Our target was an ABM domain-containing protein from Pseudomonadota. The site was a largely helical surface, where leucines and alanines lay among charged and polar side chains, and the binder was a nanobody.

The target sequence: MIFEIAHIQIKPATHAAFEAAVTQAVPLFQRARGCESMRLERSIENGDAYRLVVGWTTLEDHTVHFRGSDDFQAWRALVGEFFAAPPQVEHMNTVVTGF

The starting nanobody: QVQLVESGGALVQPGGSLRLSCAASGFTSRIGVMRWYRQAPGKEREWVAAIIVIGGITTYEDSVKGRFTISRDDARNTVYLQMNSLKPEDTAVYYCAAVTITSDDFTSFSDFEIHWGQGTQVTVSS

Predicted structure:
């Protein structure tokens, strides 16, 4: 399992609407090939910054299968209006689990 | 001339049912998501239900789950909100909204447009 980390900056005063839109998107991730987990985190230090953390069985489950799907288009339609800038996306392996 | 027109708002008794309609016309871009919102007097507008047009996935705010159902009739380009077991706290102006994608190109996040209807009043009272 690898993790997609999407760093998201949102437009001012759109927090509740953005969080609701991400909630609306949960079924897209639940049915996505290889998607094992999904959560949205809000920065404590910068309240307009979020990160979306998605667990994928393989990198290609995210970068090929999801990104090439109609569900990715639906994701864009749900949340895209809230972005202040293009999300910065990276992928991570867990190399230490402390607990 | 893009339009969303809500209809079906009425006065109903607690426990009653009502069906709202939102007719979309004049759209030249693909509609990706349609949502119902509501605004009670003195409160902010809040999300109620959403339908993702591709795949037909529906989602609901917790307080309406099991009572409200959103659906879409593609042939009539119309979205519905079936409201059952209505409560006084459901009293609000109900708004339909549509989010369009103006391009399939992912290079710009300004490709999204939001369109709002004028609202329809729902009153739940004895």
């Amino acid at each position: 399992m690898i993790f997609e980390i999407a760093h998201i900056q949102i437009k001012p005063a759109t927090h509740a609407a953005f969080e609701a839109a991400v909630t609306q998107a949960v079924p897209l991730f639940q049915r996505a090939r290889g998607c094992e987990s999904m959560r949205l985190e809000r920065s404590i230090e910068n309240g307009d910054a979020y990160r979306l953390v998605v667990g994928w069985t393989t990198l290609e489950d995210h970068t090929v299968h999801f990104r090439g799907s109609d569900d990715f288009q639906a994701w864009r339609a749900l949340v895209g209006e809230f972005f202040a800038a293009p999300p910065q996306v990276e992928h991570m392996n867990t190399v230490v689990t402390g607990f | 001339q893009v339009q969303l027109v809500e209809s079906g708002g009425a006065l109903v008794q607690p426990g009653g049912s009502l069906r709202l309609s939102c007719a979309a016309s004049g759209f030249t871009s693909r509609i990706g998501v349609m949502r119902w919102y509501r605004q009670a007097p003195g409160k902010e507008r809040e999300w109620v239900a959403a339908i993702i047009v591709i795949g037909g996935i529906t989602t609901y705010e917790d307080s309406v789950k099991g009572r409200f159902t959103i659906s879409r009739d593609d042939a009539r380009n119309t979205v519905y909100l079936q409201m059952n077991s209505l409560k006084p706290e459901d009293t609000a102006v109900y708004y339909c909204a549509a989010v369009t994608i103006t391009s399939d190109d992912f290079t710009s996040f300004s490709d999204f447009e939001i369109h709002w209807g004028q609202g329809t009043q729902v009153t739940v009272s004895s």

Residues are numbered sequentially along each chain, without an antibody scheme. Every structure and outcome here came from computation, and none was checked at the bench.

We began with three binder changes, I52L, D104R and F106S. I52, in CDR2, lay against the target's L28 and L78. In CDR3, D104 grazed target Q73 and R76, while F106 rested on both and on F72. The predicted effect on binding, judged against the start, was neutral. L52 added target A74, R104 made no lasting contact, and the S106 backbone hydrogen-bonded to Q73 and R76, perhaps offsetting the lost ring. We kept the start.

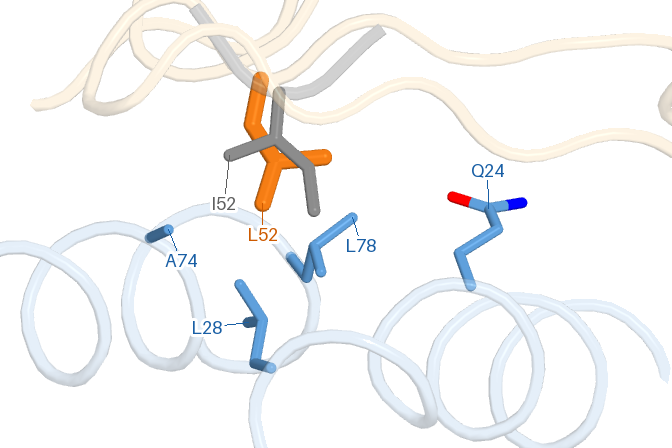
I52L, with the old side chain gray, the new one orange, and target Q24, L28, A74 and L78 blue. These views use one predicted model apiece and draw its polar contacts as dashes; the discussion ignores those that don't recur across predictions.

Next came D105Y in CDR3, where the aspartate's backbone had hydrogen-bonded to target R76. This variant was expected to bind less avidly than the start. The tyrosine could not be placed reliably, so the cause remained unclear.

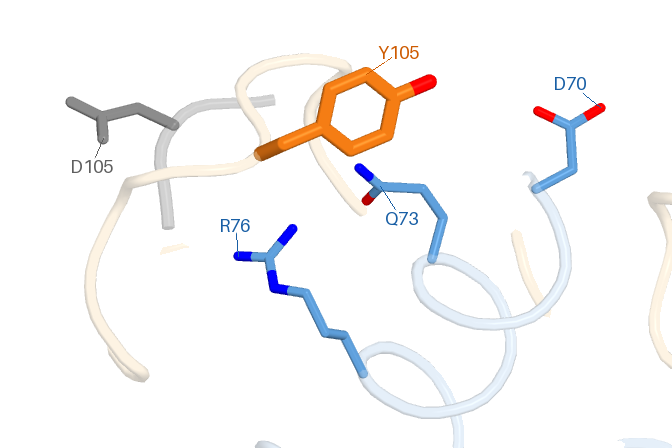
D105Y laid onto the earlier design's pose, beside target D70, Q73 and R76.

G32H changed a CDR1 glycine that only brushed target A77. The binder bearing it was predicted to stick far better, and became the best design so far. Histidine settled against A77, probably filling space that glycine left empty. Binder W47 also gained contact with target A20, and binder I101 with R76.

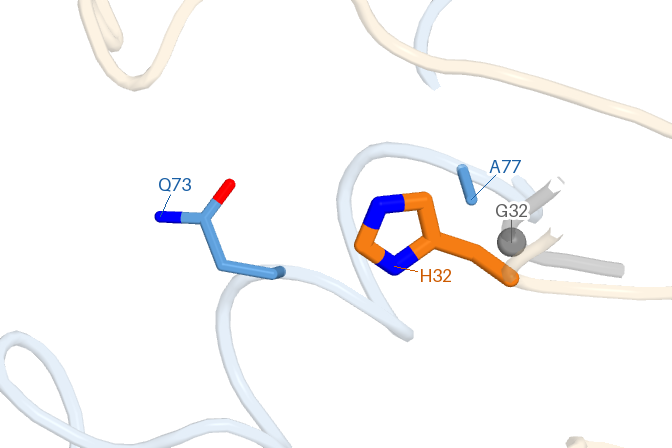
G32H beside target Q73 and A77.

The fourth step combined T59Y, D105Q and I114R. T59, in CDR2, had touched target Q24 and P27; in CDR3, D105 had bonded to R76 and I114 had leaned on E81. Predicted affinity was sharply reduced. None of the new residues had a dependable position, and no single change could be blamed.

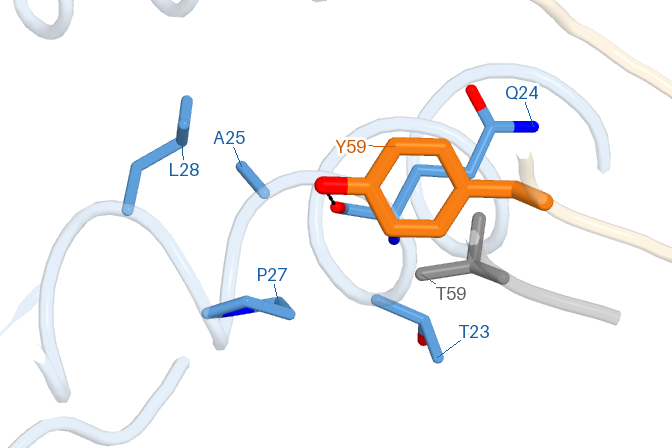
T59Y among target T23, Q24, A25, P27 and L28.

G55P replaced a CDR2 glycine that scarcely reached target R31. It left the modelled hold tighter, and was carried forward with G32H. Proline lay against R31, although a salt bridge from binder R30 to target D70 disappeared. The ring may have both added contact surface and steadied the loop.

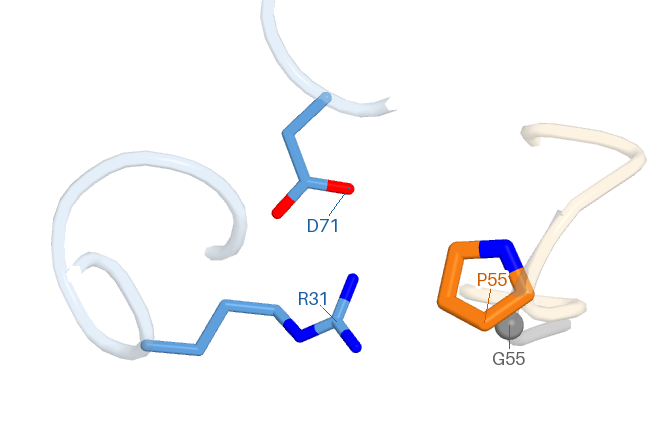
G55P near target R31 and D71.

Then I52L was tried alone, at the position facing target L28 and L78. Its computed effect, against the best design so far, was a large reduction in binding. Leucine kept both partners and reached target Q24, while binder R35 and W47 lost their contacts with that glutamine. Moving the side chain's branch point seemed to disturb these neighbors, outweighing the restored R30 salt bridge and extra H32 contacts.

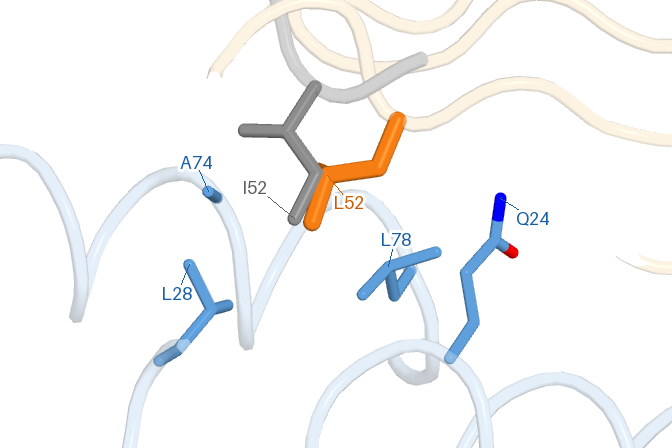
I52L amid target Q24, L28, A74 and L78.

F106S, also alone, removed a ring that now rested on target F72 and Q73. The variant was predicted to bind about as well as the best design so far, and was set aside. Serine still touched F72, and binder F109 shifted toward target W75, R76 and G80, possibly compensating.

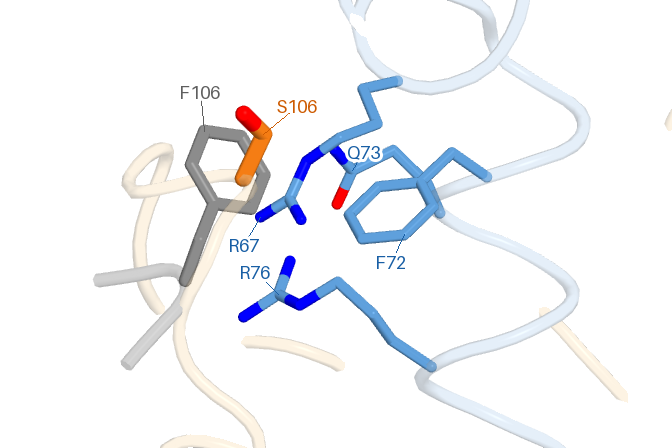
F106S with target R67, F72, Q73 and R76.

D104P altered a CDR3 residue with no stable partner on the target. This binder was expected to stick about equally well, and was not kept. Proline found no partner either, which may explain the indifference, though binder F109 again shifted.

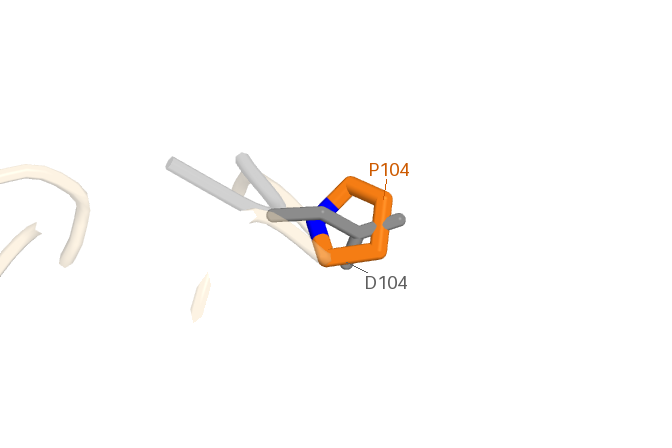
D104P, with no target residue near enough to draw.

I114T put a small polar residue where isoleucine had leaned on target E81. Computed affinity was essentially unchanged, so isoleucine stayed. Threonine hydrogen-bonded to E81, apparently an even trade for the nonpolar contact.

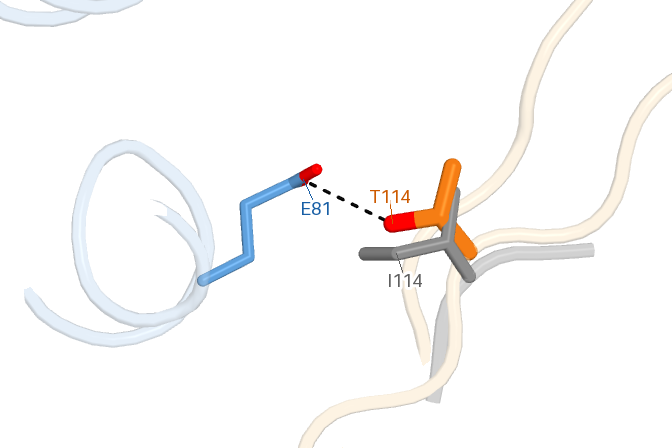
I114T next to target E81.

F112M replaced a CDR3 ring lying across target R76, A77 and G80. It left the predicted hold much as it was, and was not adopted. Methionine kept R76 and G80 but gave up A77, suggesting that a flexible hydrophobic chain covered enough of this surface.

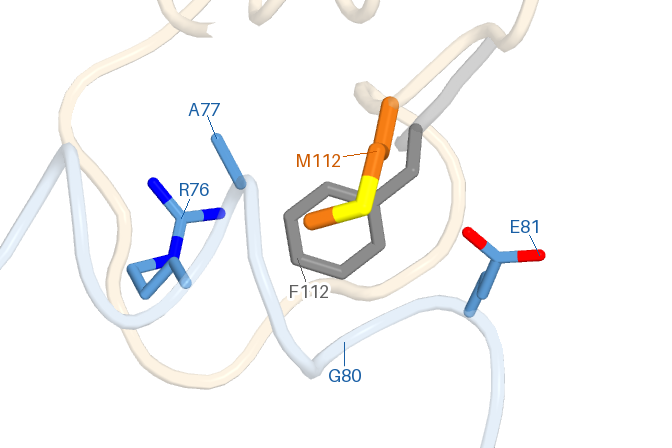
F112M alongside target R76, A77, G80 and E81.

The eleventh step joined I52L, S103N and D104P. I52 sat on target L28 and L78, S103 in CDR3 skimmed R76, and D104 had no steady partner. The modelled effect was a reduction in binding. N103 still only skimmed R76, and the P104 backbone bonded to target Q73. Leucine again reached Q24 as binder R35 and W47 lost it, making I52L the likeliest cause.

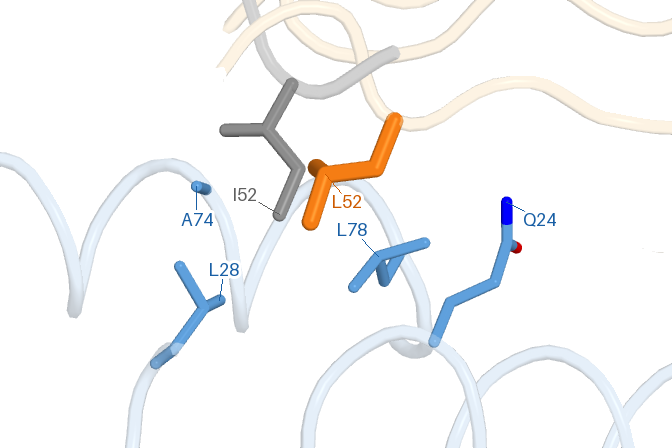
I52L surrounded by target Q24, L28, A74 and L78.

F112L returned to the ring over target R76, A77 and G80. The variant was expected to bind about as avidly as the best design so far, which stood. Like methionine, leucine retained R76 and G80, so aromaticity seemed dispensable here.

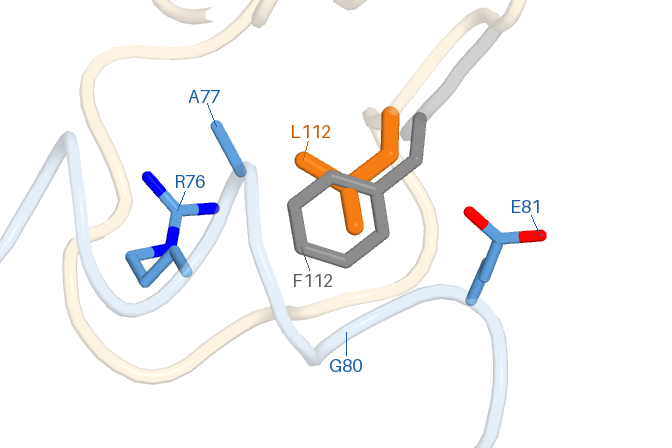
F112L facing target R76, A77, G80 and E81.

I101V trimmed one carbon from a CDR3 side chain touching target R76 and A77. The resulting binder was predicted to stick worse. Valine reached only A77, and the salt bridge from binder D111 to R76 vanished too. Isoleucine's extra reach may have helped position that arginine.

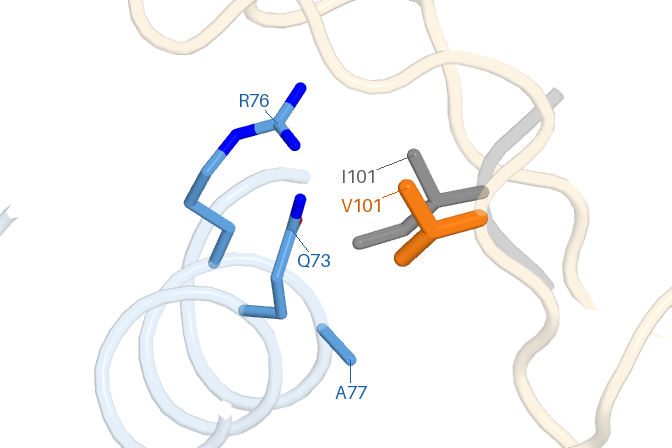
I101V near target Q73, R76 and A77.

S103N, D104P and F106S then came together in CDR3. S103 had skimmed target R76, D104 had lacked a partner, and F106 had rested on F72 and Q73. Predicted affinity improved, and all three were carried forward. The backbones of N103 and S106 hydrogen-bonded to R76, and that of P104 to Q73. Binder T107 met target F72, binder H32 met Q73, and the R30 salt bridge returned. Since D104P and F106S had each been neutral alone, the gain plausibly reflected a jointly reshaped loop; S103N was never isolated.

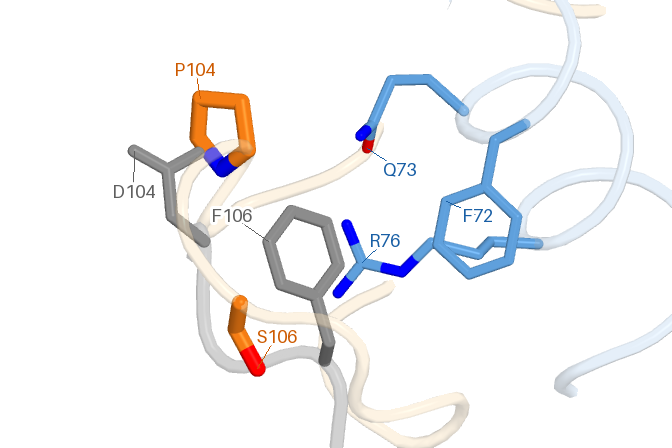
F106S and D104P with target F72, Q73 and R76.

Another step combined I52M, S106T and T107S. I52 contacted target L28 and L78, the S106 backbone bonded to R76, and T107 touched F72. These changes left the computed hold far looser. That happened despite new hydrogen bonds from T106 to R76 and from S107 to target R67. Methionine reached Q24, as leucine had in the poorer variants, so crowding there was a suspect, but the three changes could not be separated.

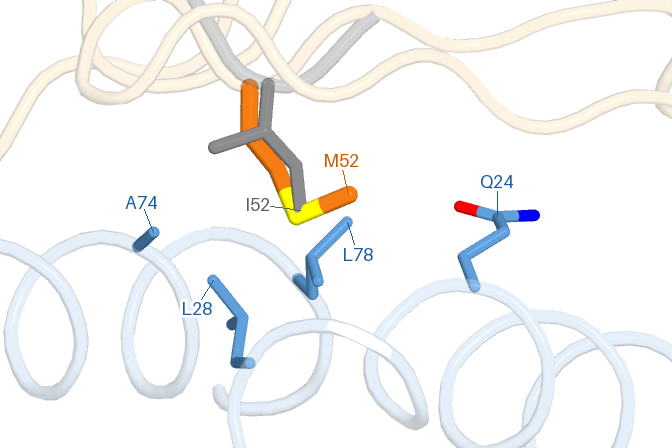
I52M among target Q24, L28, A74 and L78.

R35K changed a CDR1 arginine that lay against target Q24 and L78, hydrogen-bonded to Q24 and the L78 backbone, and formed a salt bridge with E81. The predicted effect on binding was a large reduction. Of those contacts, lysine kept only the salt bridge. Positive charge alone apparently could not replace arginine's broad, flat group of hydrogen-bond donors.

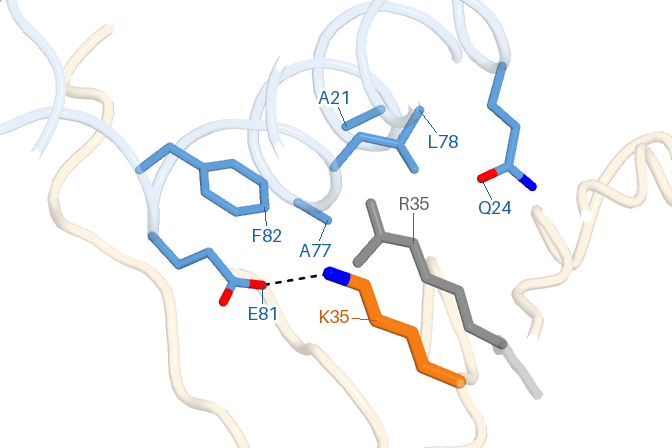
R35K with target A21, Q24, A77, L78, E81 and F82.

The best design overall therefore carried G32H, G55P, S103N, D104P and F106S. It was predicted to bind far better than the start, with a confidently modelled interface.

Its sequence: QVQLVESGGALVQPGGSLRLSCAASGFTSRIHVMRWYRQAPGKEREWVAAIIVIPGITTYEDSVKGRFTISRDDARNTVYLQMNSLKPEDTAVYYCAAVTITNPDSTSFSDFEIHWGQGTQVTVSS

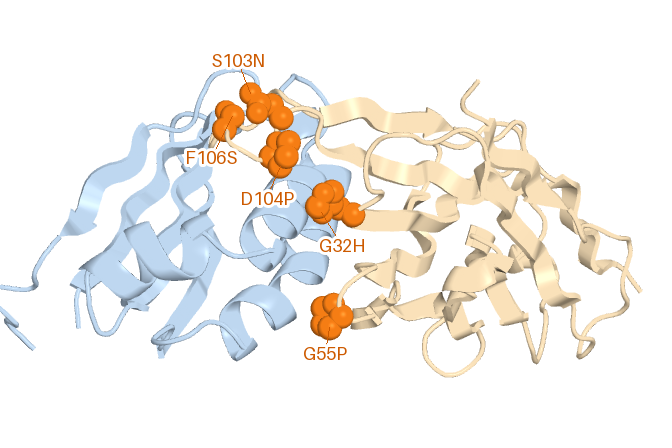
The final complex, with the target pale blue, the binder pale orange, and side chains differing from the start as orange spheres.

So what did this target want from a binder? Around its Q24, L28 and L78, the predictions favored arginine at binder position 35 and isoleucine at 52. They preferred histidine at 32 and proline at 55 to glycine, giving contact with target Q73 and R31. Around target R76, they favored isoleucine at 101, with the salt bridge from D111 intact, and a CDR3 in which N103, P104 and S106 together offered backbone hydrogen bonds. Binder position 112 accepted other sizeable hydrophobic residues, and 114 accepted threonine.

The predictions argued against lysine at 35, valine at 101, side chains at 52 that pressed toward Q24 and, with the structural reason unknown, tyrosine in place of D105. Even chemically conservative changes could be costly where a side chain's exact shape seemed to matter.